# Minibinder mutants against bacterial 7,8-dihydroneopterin aldolase

Target, 7,8-dihydroneopterin aldolase: MGKIYLKNMKFYAYHGCLGEEKKIGADYVVNLEVTANLENPSKTDKLKDAIDYVLLNEIVGVEMKKRSNLLENVADRIAKSVFNSFTSVDAVKVLVSKKNPPVRGSLDDVSVSIKRKRN

Starting binder: RRRLRREFRRQLRRELRALRRALREYGFSEEEVRAVIAEFAEIAQEFLEWILESPEYSDEEKEALEDRFLRGAARSDRQYYRALARIERARRQ

The predicted pose of the binder on its target:
Amino acid sequence: MGKIYLKNMKFYAYHGCLGEEKKIGADYVVNLEVTANLENPSKTDKLKDAIDYVLLNEIVGVEMKKRSNLLENVADRIAKSVFNSFTSVDAVKVLVSKKNPPVRGSLDDVSVSIKRKRN
Amino acid sequence: RRRLRREFRRQLRRELRALRRALREYGFSEEEVRAVIAEFAEIAQEFLEWILESPEYSDEEKEALEDRFLRGAARSDRQYYRALARIERARRQ
Repeated sequence: MGKIYLKNMKFYAYHGCLGEEKKIGADYVVNLEVTANLENPSKTDKLKDAIDYVLLNEIVGVEMKKRSNLLENVADRIAKSVFNSFTSVDAVKVLVSKKNPPVRGSLDDVSVSIKRKRN
Repeated sequence: RRRLRREFRRQLRRELRALRRALREYGFSEEEVRAVIAEFAEIAQEFLEWILESPEYSDEEKEALEDRFLRGAARSDRQYYRALARIERARRQ
């Protein structure tokens, strides 16, 4: 088993329960760790045998566009979408970070991490 | 008030032109482009009405939030539609 990391994927999105969060939006950073068997692509050196990380990035973007009230909900949805798109993926870890939550001034980020295994 | 509305609409027109161009590059039909543009403009109008009626923000704060909204919403839509088009292309290959 090997791991693929997509680090610091940047999005603008509208997650959160507060009216300000829904109307104005925020910057988000997503980190994704995918655990899969990489033996075949390591031998064939062919893109079509690999888990395409460009496609992974775009799948995350599609799910980030769908507004959720809770960061846990969008993180879970990302994991499910990765499993549905790549049957070779055994596990997924998703870290969703909301940058510069407004007001009160004491936080740089709010982050939620989930870890999922297939089955 | 009136200045905030005028500046917002000017920036909105710029963002709509850029979004329209991007959607065409991604391969969407003219009907699809019109639908996306109409939805974006509707959401932008709702935001404008909301921010202009918000007493808790100064005019400077309203101007900054308008800029942030338009740039963020435009980026969000461009990323989303680009991803949809690329996923669809990958499925054909």

All structures and outcomes described here were predicted by computation, and none was measured experimentally.

## 1. L65A

L65A diminished predicted affinity versus the starting binder, which remained the reference (the best design so far). Leu65, in the binder's third helix, had packed against target Ile24. The mutant could not be placed reliably, perhaps because alanine was too short to cover that hydrophobic side chain.

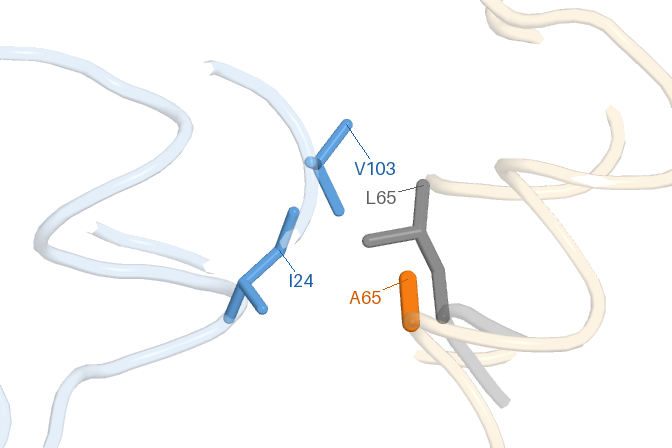
L65A near target Ile24 and Val103, with the old side chain gray, the new one orange and target residues blue. In every panel, a dashed line is a polar contact in that particular model; only those that persist from model to model count as bonds in the text.

## 2. A83L

The binder bearing A83L was predicted to engage the target far less tightly than the reference. Ala83, also in helix 3, had rested against target Glu58. No dependable binding mode emerged with leucine, suggesting little room for a branched side chain against this target helix.

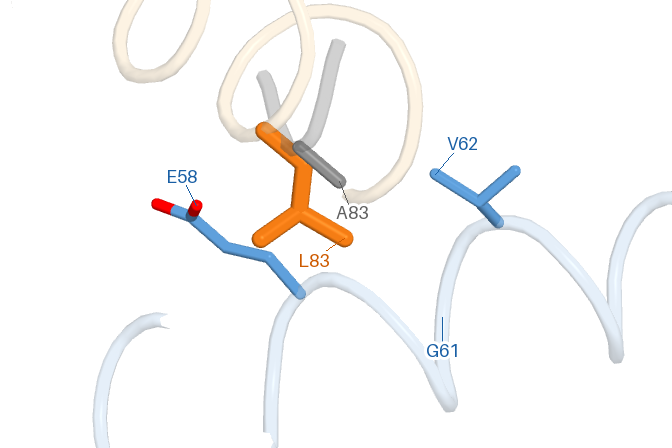
A83L beside target Glu58, Gly61 and Val62.

## 3. S76P, Y80F, R86L

The predicted effect of S76P, Y80F and R86L on binding was strongly unfavorable. In helix 3, Ser76 had hydrogen-bonded to the target's Tyr12 backbone and Lys65, Tyr80 had packed on target Val62 and Lys65, and Arg86 had paired with target Glu58. The mutant's placement was uncertain. Proline can distort a helix and leucine cannot form a salt bridge, but neither swap was isolated.

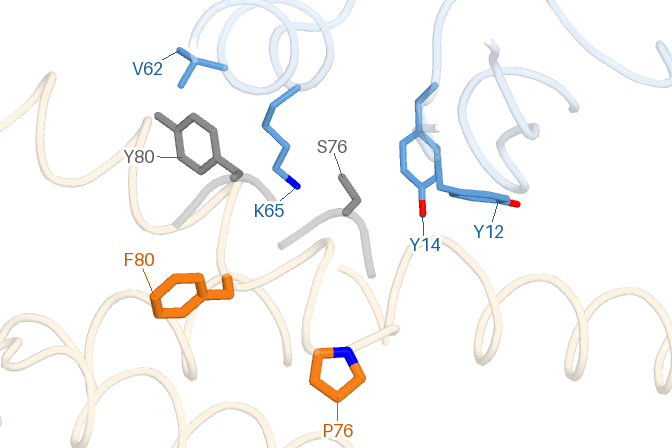
S76P and Y80F, laid onto the reference pose, with target Tyr12, Tyr14, Val62 and Lys65.

## 4. F69E, G72L, L84R

With F69E, G72L and L84R, predicted affinity fell below that of the reference. In helix 3, Phe69 had grazed target Tyr14, Lys23 and Ile24, Gly72 had brushed target Tyr12 and Tyr14, and Leu84 had packed on target Val62. No reliable complex was obtained. Charge beside nonpolar surfaces or bulk in place of glycine could each have contributed.

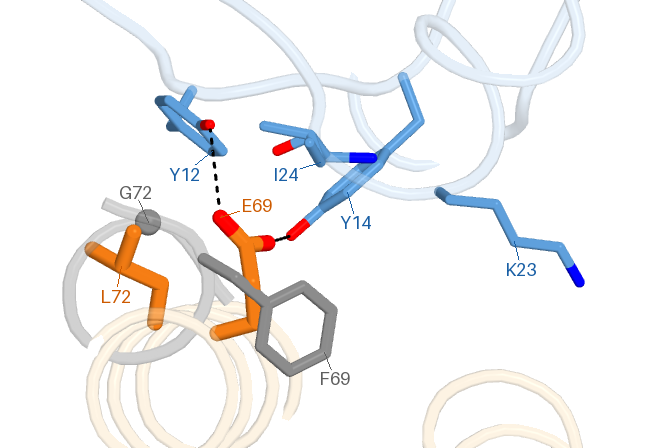
F69E and G72L near target Tyr12, Tyr14, Lys23 and Ile24.

## 5. A83G

The A83G mutant was predicted to bind far more tightly and became the reference. Whereas Ala83 had packed on target Glu58, glycine only skimmed Glu58 and Val62, and binder Ala90 gained contact with target Leu55. Although glycine usually destabilizes helices, removing the methyl group may have let helix 3 settle closer to the target.

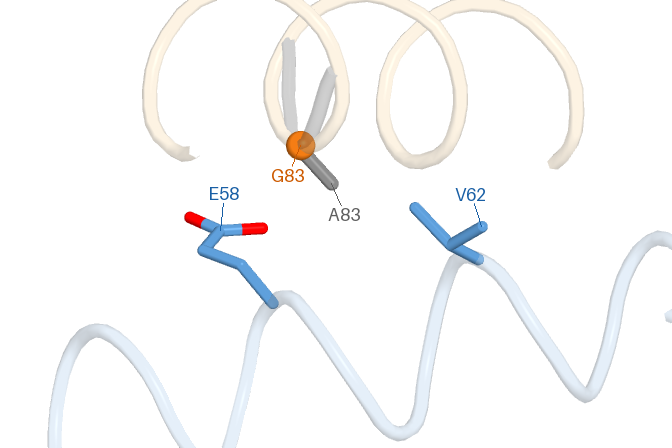
A83G facing target Glu58 and Val62.

## 6. W50E, G72A, S76F

W50E, G72A and S76F together were computed to be highly unfavorable for binding. Trp50, in helix 2, had covered target Glu20, Lys23 and Ile24, while Gly72 and Ser76 had faced target Tyr12. The mutant's orientation was unresolved. Possible causes included lost aromatic packing, repulsion from Glu20, crowding and removal of the serine hydroxyl.

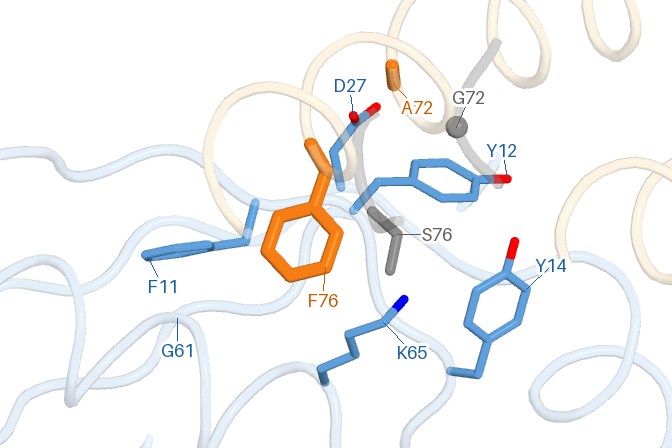
S76F and G72A among target Phe11, Tyr12, Tyr14 and Lys65.

## 7. I87A

Predicted affinity dropped sharply with I87A relative to the reference. Ile87, late in helix 3, had packed against target Leu55, Glu58 and Ile59. Alanine gave no trustworthy pose, consistent with this largely hydrophobic patch needing a substantial nonpolar partner.

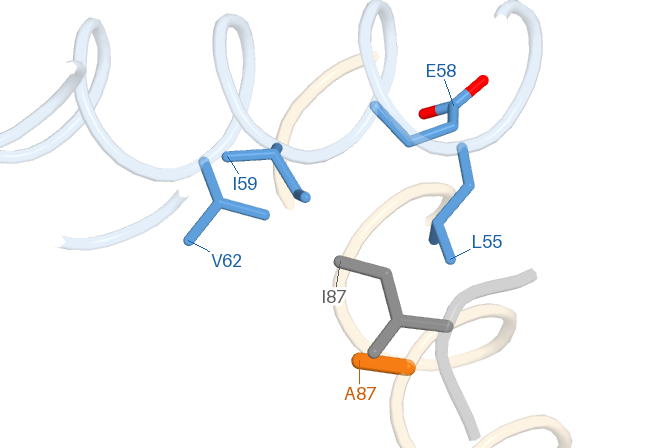
I87A opposite target Leu55, Glu58, Ile59 and Val62.

## 8. R68I, Y80S, R82I

The binder carrying R68I, Y80S and R82I was expected to bind much more weakly than the reference. Along helix 3, Arg68 had lain against target Tyr12 and Ile24, Tyr80 had covered target Val62 and Lys65, and Arg82 had formed a salt bridge with target Glu58. The mutant could not be docked with confidence, and the loss of the ring could not be separated from that of the positive charges.

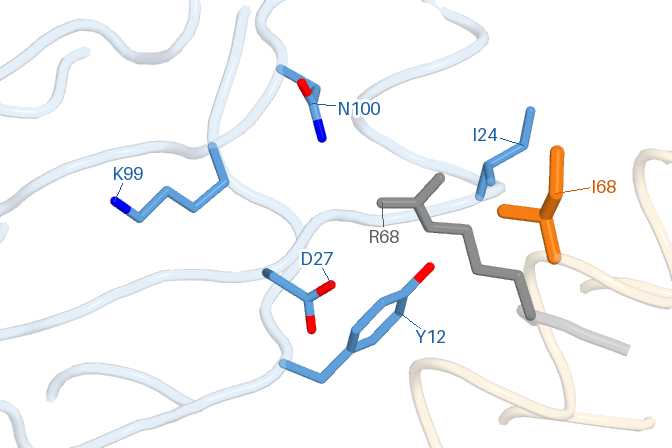
R68I near target Tyr12, Ile24 and Asp27.

## 9. S76Q

For S76Q, the predicted effect on binding was markedly unfavorable. Like serine, Gln76 hydrogen-bonded to the target's Tyr12 backbone and packed on that residue. It added packing on target Tyr14 and Lys65 but lost the hydrogen bond to Lys65. This exchange did not readily explain so large a decline.

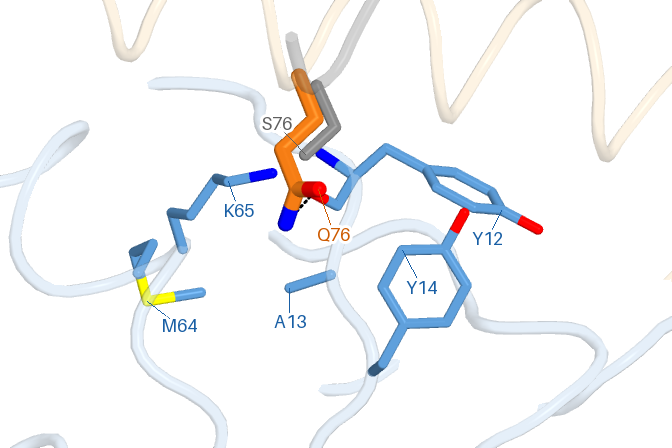
S76Q with target Tyr12, Tyr14 and Lys65.

## 10. E56K

E56K improved predicted affinity over the reference and was carried forward. Glu56, in the binder's loop between helices 2 and 3, had sat close to the like-charged target Glu20. Lysine packed against Glu20 and formed a salt bridge with it, probably turning repulsion into attraction.

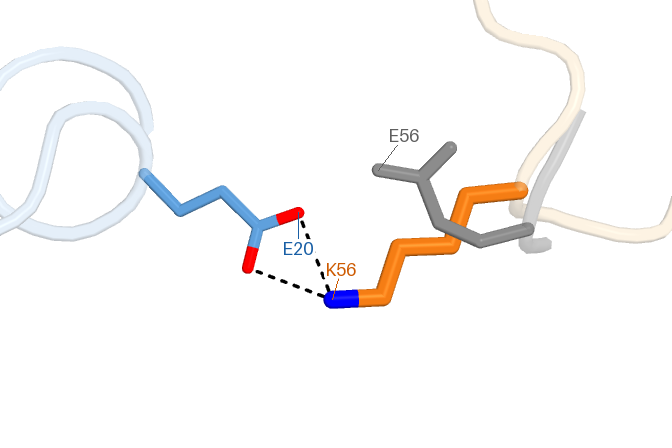
E56K beside target Glu20.

## 11. A73I

The A73I mutant was modelled as binding far less tightly than the reference. Ala73, in helix 3, had lightly touched target Tyr12 and Tyr14. Ile73 made a backbone hydrogen bond to Tyr14, but binder Phe47 lost its packing on target Ile24, as did binder Trp50 on target Glu20. The added bulk may have shifted helix 2 away.

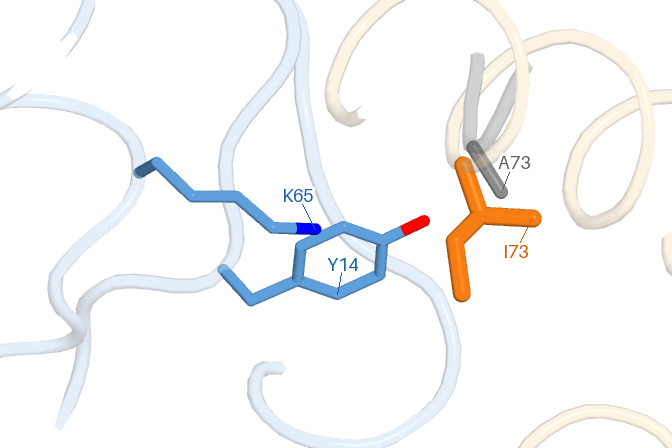
A73I near target Tyr14 and Lys65.

## 12. G83K

G83K was predicted to be very unfavorable for binding. Gly83 had made only glancing contact with target Glu58 and Val62. Lysine might in principle have paired with Glu58, yet no credible pose was found. As with leucine, the side chain was probably too large for the gap.

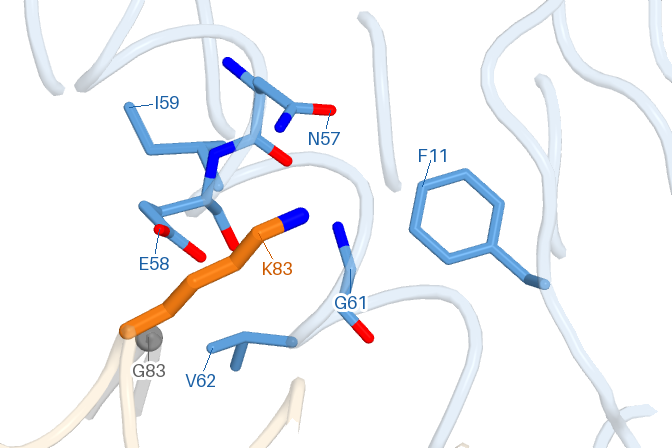
G83K, laid onto the reference pose, with target Glu58, Gly61 and Val62.

## 13. L65D

Computed affinity was greatly diminished by L65D versus the reference. The swap replaced the leucine that had packed on target Ile24 with a short, charged residue, leaving the binding mode undetermined. Together with L65A, this suggested a need for a sizeable hydrophobic side chain here.

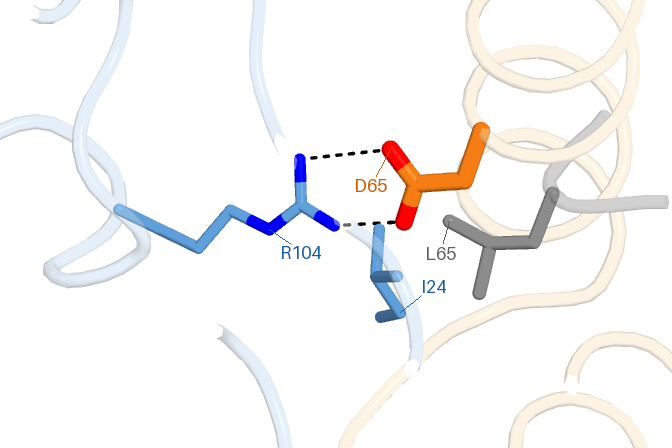
L65D near target Ile24 and Arg104.

## 14. R68K, F69Y, S76Q

The binder bearing R68K, F69Y and S76Q was predicted to engage the target more tightly and became the reference. Lys68 kept arginine's packing on target Tyr12 but lost its hydrogen bonds to Tyr12 and the target's Gly25 backbone. Tyr69 packed on target Tyr14, which phenylalanine had only grazed, and Gln76 repeated its contacts from mutant 9. Because S76Q alone had fared poorly before Lys56 was introduced, its effect may have depended on context. No single swap could be credited.

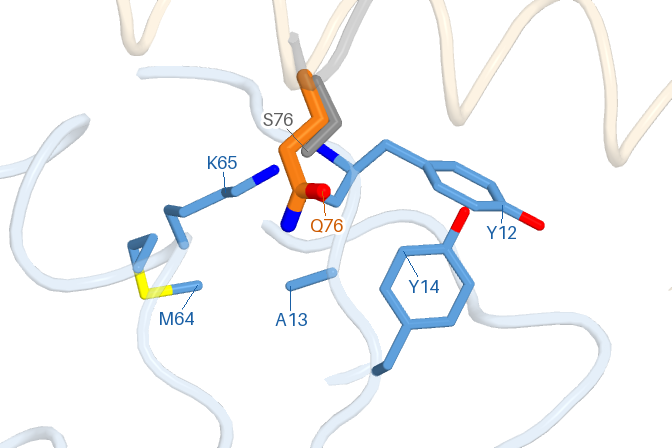
S76Q in the combined mutant, with target Tyr12, Tyr14 and Lys65.

## 15. W50F, Q76S, G83A

The computed effect of W50F, Q76S and G83A on binding was strongly unfavorable. Phe50 kept tryptophan's packing on target Lys23 and Ile24 and added Glu20. Ser76 retained only the hydrogen bond to the target's Tyr12 backbone, and Ala83 again pressed on target Glu58. Binder Phe47, Gln79 and Arg82 lost packing on target Lys23, Phe11 and Glu58, respectively. Restoring the methyl group at position 83 plausibly contributed, given mutant 5, although the other swaps may also have mattered.

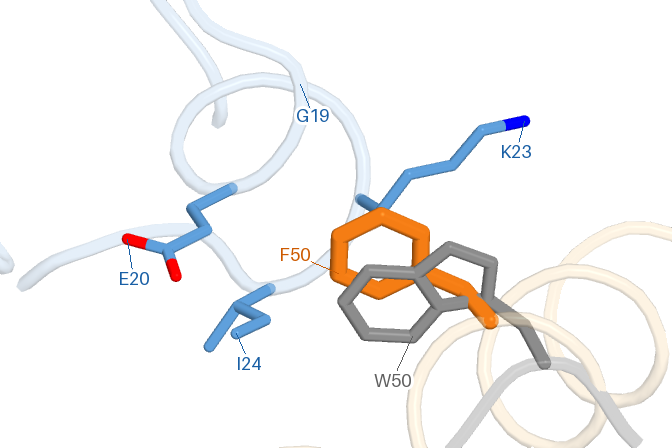
W50F against target Glu20, Lys23 and Ile24.

## 16. Y57H

Y57H lowered predicted affinity relative to the reference. Tyr57, in the binder loop beside Lys56, had brushed target Glu20 and Ile24, whereas the smaller histidine brushed only Glu20. Such faint contacts offered little explanation for the decline.

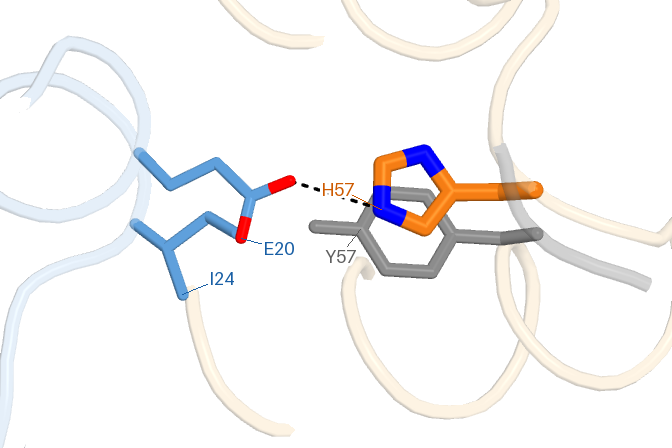
Y57H near target Glu20 and Ile24.

## Final design and target preferences

The best design was mutant 14, which carried E56K, R68K, F69Y, S76Q and A83G. It had a confidently modelled interface and was predicted to bind far more tightly than the starting binder.

Final binder: RRRLRREFRRQLRRELRALRRALREYGFSEEEVRAVIAEFAEIAQEFLEWILESPKYSDEEKEALEDKYLRGAARQDRQYYRGLARIERARRQ

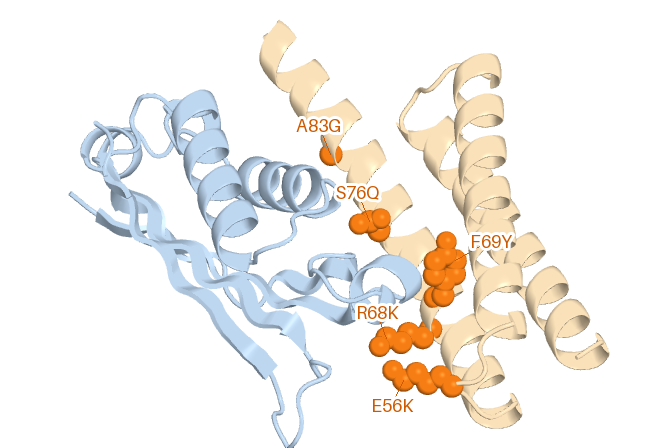
The final complex, with the target pale blue, the binder pale orange and side chains that differ from the start as orange spheres.

The predictions favored hydrophobic cover at both ends of the site. Binder Phe47, Trp50 and Leu65 surrounded target Ile24, while binder Tyr80, Leu84, Ile87 and Ala90 lined the patch formed by target Leu55, Ile59 and Val62. Single swaps supported large nonpolar residues at binder positions 65 and 87.

Between these ends, binder Arg75, Gln76 and Gln79 hydrogen-bonded to the backbone of the target's Lys10–Tyr12 strand, and binder Lys68 and Tyr69 packed on target Tyr12 and Tyr14. Lys68, Tyr69 and Gln76 were favored only as a set. Lysine at binder position 56 was preferred opposite target Glu20. Further salt bridges, not tested individually, joined binder Arg75 to target Asp27, binder Asp77 to target Lys65, and binder Arg82 and Arg86 to target Glu58.

Where the chains approached closely, the predictions favored small binder residues: glycine at 83 and alanine over isoleucine at 73. They disfavored bulk at those positions, a shortened side chain at 65 or 87, histidine in place of Tyr57, and negative charge facing target Glu20.